The starting design is an antibody Fv modelled against a tetratricopeptide repeat protein from Pseudomonadota.

Target: MASPHDLKRGVGLALEGDWDGAHAIAQQNESDPLFCWLHACLHKIEGDHGNSRYWYAKAGRRFEDFTKAEDELGAILASLT

Starting design: VH: QVQLQESGPGLVKPSETLSLTCTVSGFSIWDYNWHWVRQAPGKGLEWLGVISPSLETKYNTPFTSRLTISVDTSKNQFSLKLSSVTAADTAVYYCARSFKMAFDHWGQGTLVTVSS VL: EIVLTQSPDFQSVTPKEKVTITCRASQSFINLLHWYQQKPDQSPKLLIKHANELESGIPSRFSGSGSGTDFTLTINSLEAEDAATYYCQQIKLLRATFGQGTKLEIK

Predicted structure:
Amino acid sequence: MASPHDLKRGVGLALEGDWDGAHAIAQQNESDPLFCWLHACLHKIEGDHGNSRYWYAKAGRRFEDFTKAEDELGAILASLT
Amino acid sequence: QVQLQESGPGLVKPSETLSLTCTVSGFSIWDYNWHWVRQAPGKGLEWLGVISPSLETKYNTPFTSRLTISVDTSKNQFSLKLSSVTAADTAVYYCARSFKMAFDHWGQGTLVTVSS
Amino acid sequence: EIVLTQSPDFQSVTPKEKVTITCRASQSFINLLHWYQQKPDQSPKLLIKHANELESGIPSRFSGSGSGTDFTLTINSLEAEDAATYYCQQIKLLRATFGQGTKLEIK
């Protein structure tokens, strides 16, 4: 079971532009809403918006709630404290 | 079958606004990220900016004060406006789709000349 | 801001030879580098994505490698139709940057 520490690392990797590293972490837990939220953000960033919307639904979050990727990644990070 | 096509005036006077539209057919503009790229005669590719379906825009730093990118989802189009143009803005302008981080579809390009 | 510097700017090449083009980034990143081919009066065409993934329909003589700051496009047996300008490109958090280009001409 992936931990909150792993998710924090995943968000950090996404903010650094390491998409593959962040995505690998998001895939470690496909049922935790916060991991699903990171997963959704990553697909939105890459332009796979169909896949992104699938992961937003699993996270219980909306595709439209954030207009900037950095702000949304920051919100995921803030949710871990 | 999928096509991106730039349209707009080919000649613009200095100090005026350059305005282009990219018409997308074959897929929904909602599903991808969309870019403008230009190329001055004999020069390399210069990224101008991006718009996403959430209406997030990002602009290349030199253009932040002059560039607006917008989307019209009902027409499946996105647009570029570049204000206060000079001869340095003469270029071929391309629209492009990004998917999986790569620009996998490009328009044919349209030459815009800035001249008195 | 990430700057991509290609080498060489220009190279005159002989068919069937191996050609190597490099792209150096001003900041480290893993594999979000892409390669494009542009022939005269044509739009750019995606060749390689994610440093080393060949785009569908691109001949296998093209390959890409590298990570961090140093990336390479290789044409293993050059054909006359490969005369073009080649660009590397990165994208980070929706922002893109192109290299200055490398022009290949056939001798």

Residues are numbered sequentially along each chain. The heavy chain sits over target I45 to R53 and T67 to E70, while the light chain mainly covers target L15 to D20. All structures and outcomes here come from computation, not experiment. Each variant is built on the current lead and replaces it only if predicted to bind better.

## Heavy M101L

Heavy M101 rests against target W19 and E46. How does M101L affect binding?

Result: Neutral, with predicted binding unaltered. Leucine keeps both contacts and the backbone hydrogen bond to E46, so these hydrophobic side chains seem interchangeable.

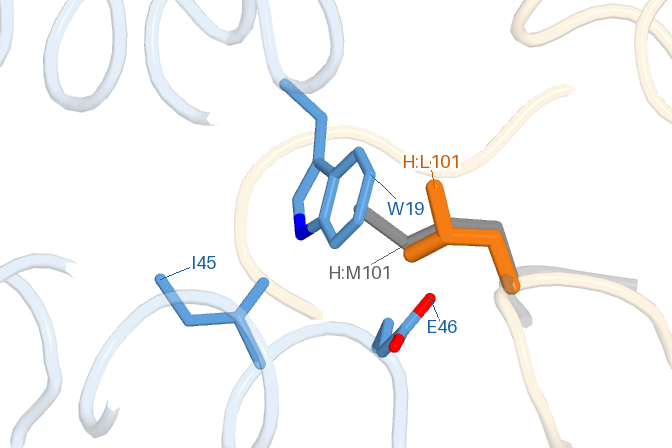
Heavy M101L, old side chain gray and new orange, with target W19, I45 and E46 in blue. The close-ups each come from a single predicted structure, whose polar contacts are dashed; the description keeps to bonds found in a majority of the models.

## Light L32F

Light L32 touches target W19. Does L32F improve binding?

Result: No, the prediction is roughly neutral. Phenylalanine also meets W19, apparently to no extra benefit, while light N31 trades its hydrogen bond to target D20 for contact with D18.

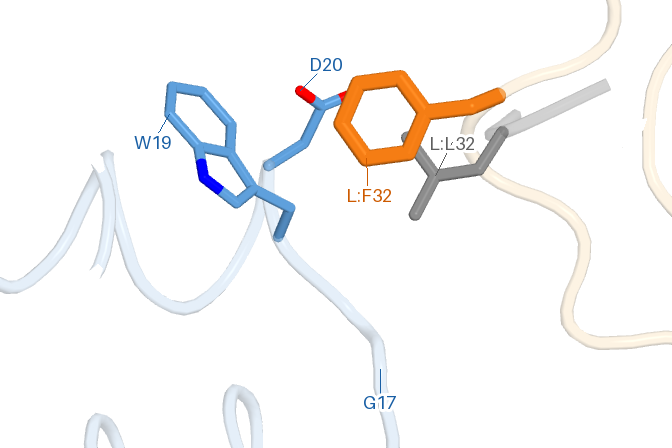
Light L32F with target G17, W19 and D20.

## Heavy N33I + light L93Q

Heavy N33 hydrogen-bonds to target H49 and the I45 backbone, and light L93 contacts target L15 and E70. Does binding drop with N33I + L93Q?

Result: Yes, predicted binding drops sharply. No reliable pose emerges. Isoleucine cannot make asparagine's side-chain hydrogen bonds and glutamine is less hydrophobic than leucine, so either could be responsible.

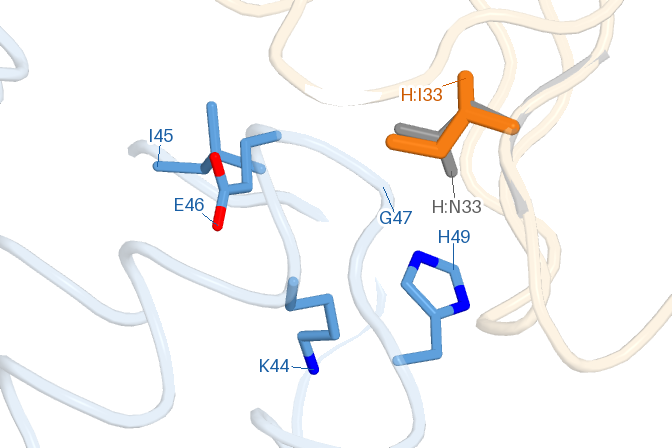
Heavy N33I, overlaid on the earlier pose, with target I45 and H49.

## Light I30S

Light I30 lies against target D18. What does I30S do to binding?

Result: Predicted binding improves, making this the current lead. Serine still touches D18, though light N31 loses its hydrogen bond to target D20. A small polar residue probably suits this acidic patch better.

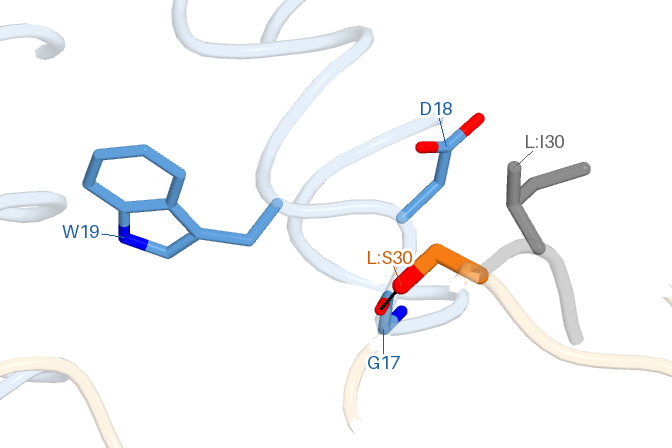
Light I30S with target G17, D18 and W19.

## Heavy D31N

Heavy D31 forms a salt bridge with target R53 and a backbone hydrogen bond with H49. Does D31N improve binding?

Result: No, it is predicted to be about neutral. Asparagine keeps the backbone bond and hydrogen-bonds to R53, suggesting the charge is dispensable.

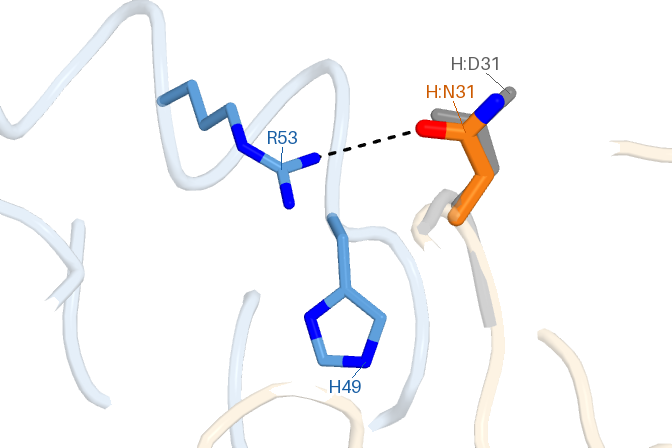
Heavy D31N with target H49 and R53.

## Heavy K100T

Heavy K100 makes salt bridges with target E46 and D48, plus a backbone hydrogen bond to E46. Does K100T weaken binding?

Result: Yes, predicted binding falls steeply, and the antibody cannot be placed with confidence. Short, uncharged threonine is probably a poor partner for the acidic pair.

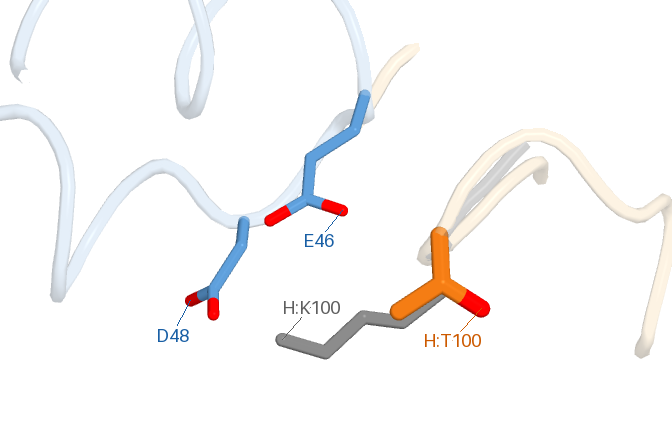
Heavy K100T, overlaid on the earlier pose, with target E46 and D48.

## Heavy N33G

In the current lead, heavy N33 hydrogen-bonds to target H49 and the backbones of K44 and I45. What is the effect of N33G?

Result: Strongly unfavourable for predicted binding. The model finds no dependable pose, suggesting that asparagine's side chain anchors the interface.

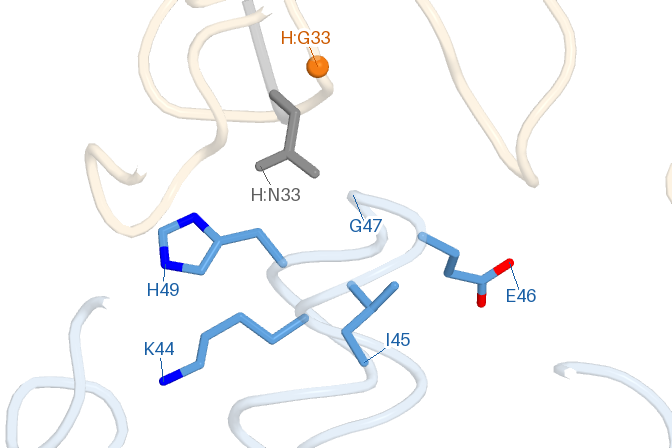
Heavy N33G with target K44, I45 and H49.

## Heavy N33S + E56I

Heavy N33 bonds to target K44, I45 and H49. Heavy E56 lies along target T67 to A69, hydrogen-bonding to the A69 backbone near the like-charged E70. Does N33S + E56I improve binding?

Result: No, it makes predicted binding worse. The antibody adopts a different pose, with serine grazing target E16 and isoleucine grazing D18 and D20. Lost hydrogen bonds may explain the move, but the mutations' effects cannot be separated.

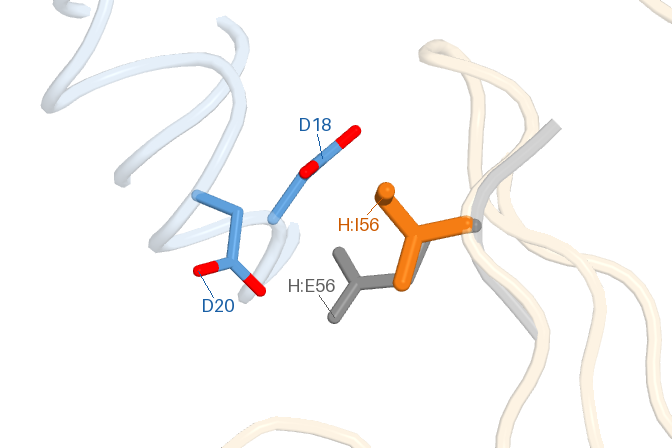
Heavy E56I with target D18 and D20, the old binder overlaid on the new pose.

## Light L93W

Light L93 sits against target L15 and E70. Does binding drop with L93W?

Result: Yes, computed binding drops. Tryptophan additionally reaches target A14, A69 and L73, but light K92 loses its hydrogen bond to the target E16 backbone and its contacts with E16 and G17. The bulky ring may displace its neighbour.

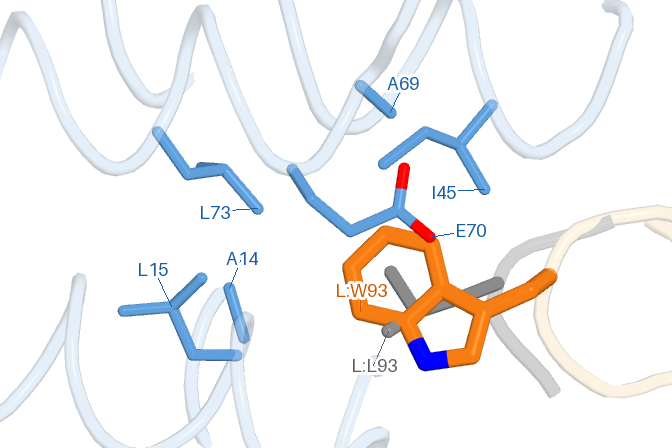
Light L93W with target A14, L15, A69, E70 and L73.

## Heavy P53G

Heavy P53 contacts target H49 and F63. How does P53G affect binding?

Result: Favourably, with better predicted binding, and it becomes the current lead. Glycine only brushes those residues, but heavy S54 now meets target K44 and hydrogen-bonds to the T67 backbone. Flexibility may let the loop settle, outweighing the lost salt bridges from heavy D31 to target R53 and heavy K100 to target E46.

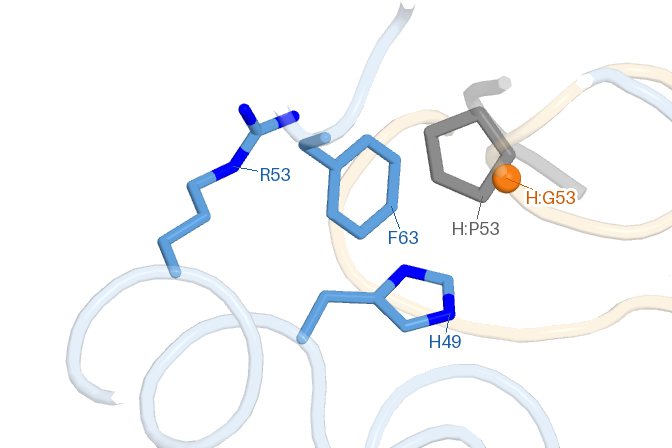
Heavy P53G with target H49, R53 and F63.

## Light L32S

Light L32 now only skims target G17, W19 and D20. Does L32S improve binding?

Result: Yes, predicted binding improves, and the mutation is kept. Serine makes no consistent target contact, but the light N31 backbone gains a hydrogen bond to target D20, and heavy K100 settles against target D48. Since phenylalanine brought no gain here, bulk seems unnecessary, and removing it may help neighbours fit.

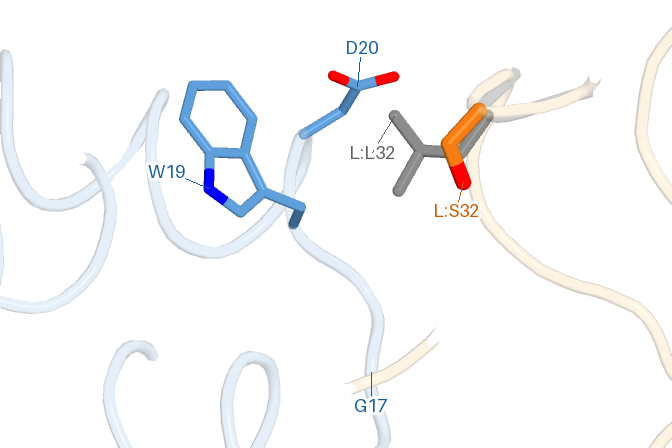
Light L32S with target G17, W19 and D20.

## Heavy L55G

Heavy L55 makes only glancing contact with target T67. Does L55G weaken binding?

Result: Yes, modelled binding drops. Glycine grazes T67 too, so the contacts do not explain the loss.

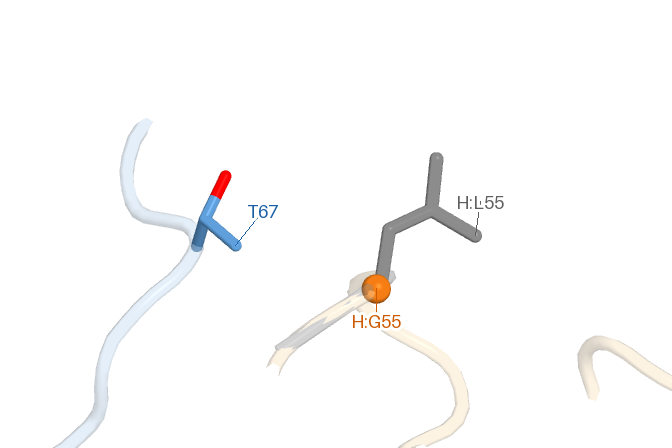
Heavy L55G with target T67.

## Heavy K100H

Heavy K100 now lies against target E46 and D48, retaining its backbone bond to E46. What is the effect of K100H?

Result: Unfavourable, as predicted binding suffers. Histidine keeps these contacts and adds a hydrogen bond to D48, so contacts alone offer no explanation. As with threonine, losing a full positive charge near two acids may matter.

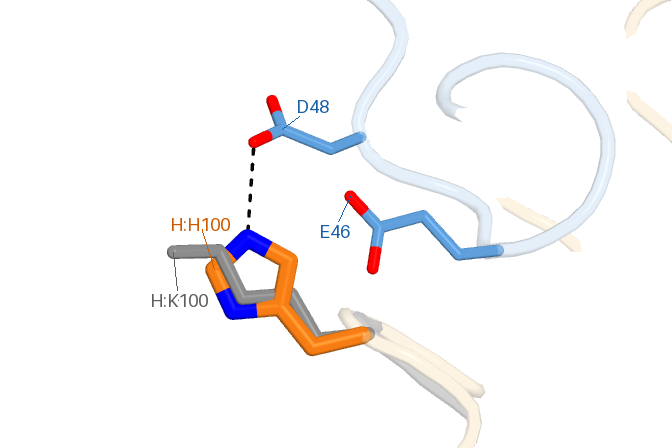
Heavy K100H with target E46 and D48.

## Heavy E56S

Heavy E56 touches target T67 and K68 and bonds to the A69 backbone, close to E70. Does E56S improve binding?

Result: No, predicted binding is far worse, with no trustworthy pose. Serine removes the like charge but is probably too short to preserve glutamate's contacts.

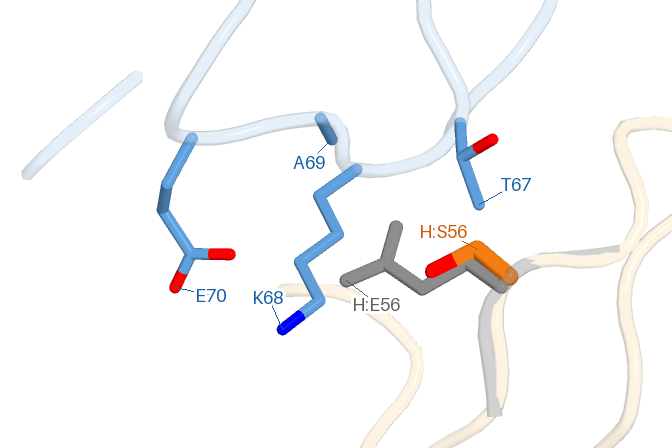
Heavy E56S, overlaid on the earlier pose, with target T67 to E70.

## Heavy W30S + M101R

Heavy W30 hydrogen-bonds through its backbone to target H49, and heavy M101 rests against target W19 and E46. Does binding drop with W30S + M101R?

Result: No, predicted binding climbs, and both mutations join the current lead. Serine keeps the backbone bond. Arginine keeps methionine's contacts and adds salt bridges to target D20 and E46. These plausibly help, though neither mutation is tested alone.

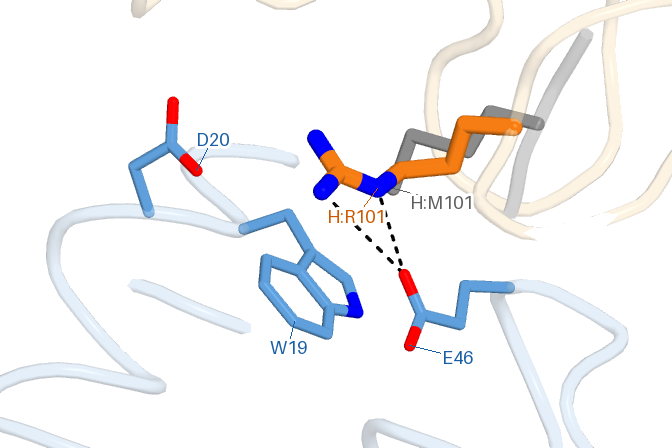
Heavy M101R with target W19, D20 and E46.

## Light K92R

Light K92 hydrogen-bonds to the target E16 backbone and touches G17. How does K92R affect binding?

Result: Neutral, with predicted binding about the same. Arginine makes the same contacts, so either long, basic side chain seems to serve.

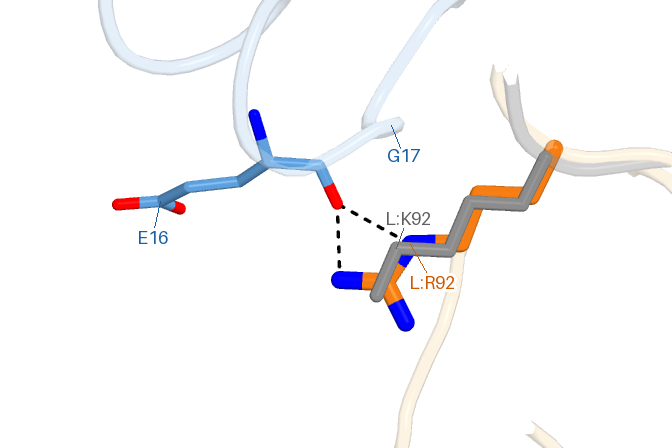
Light K92R with target E16 and G17.

## Heavy E56I + R101T

Heavy E56 holds target T67 to A69, while heavy R101 contacts target W19 and pairs with D20 and E46. Does E56I + R101T improve binding?

Result: No, it makes predicted binding much worse. Isoleucine touches target K44 and T67 but loses the A69 bond, and threonine keeps only its contact and backbone bond with E46. Heavy S54 and D31 also lose hydrogen bonds to the target. Both mutations may contribute.

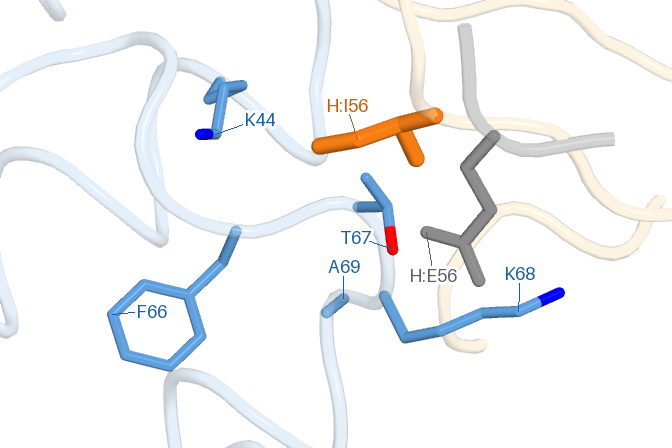
Heavy E56I with target K44 and F66 to A69.

## The best design and what the target wants

The best design carries heavy W30S + P53G + M101R and light I30S + L32S. It is predicted to bind far better than the start, with a confidently modelled interface.

Final design: VH: QVQLQESGPGLVKPSETLSLTCTVSGFSISDYNWHWVRQAPGKGLEWLGVISGSLETKYNTPFTSRLTISVDTSKNQFSLKLSSVTAADTAVYYCARSFKRAFDHWGQGTLVTVSS VL: EIVLTQSPDFQSVTPKEKVTITCRASQSFSNSLHWYQQKPDQSPKLLIKHANELESGIPSRFSGSGSGTDFTLTINSLEAEDAATYYCQQIKLLRATFGQGTKLEIK

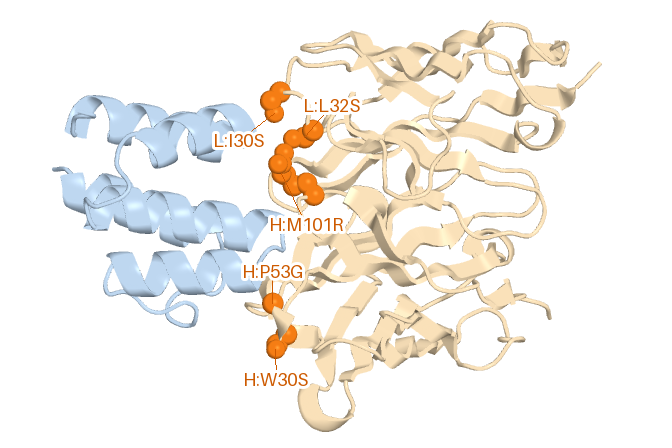
The final complex, target pale blue and binder pale orange, with side chains that differ from the start as orange spheres.

The predictions favour long, positively charged side chains facing target D20, E46 and D48: lysine at heavy 100 and probably arginine at heavy 101. They also favour two hydrogen-bonding anchors on the target backbone, heavy N33 at target I45 and heavy E56 at target A69. In the light chain, lysine or arginine at 92 reaches target E16, and leucine at 93 covers target L15.

Around these positions, the predictions favour serine at light 30 and 32 and glycine at heavy 53. Smaller is not always better, however. They argue against shortening heavy N33, E56 or K100, against glycine at heavy 55, and also against the bulk of tryptophan at light 93.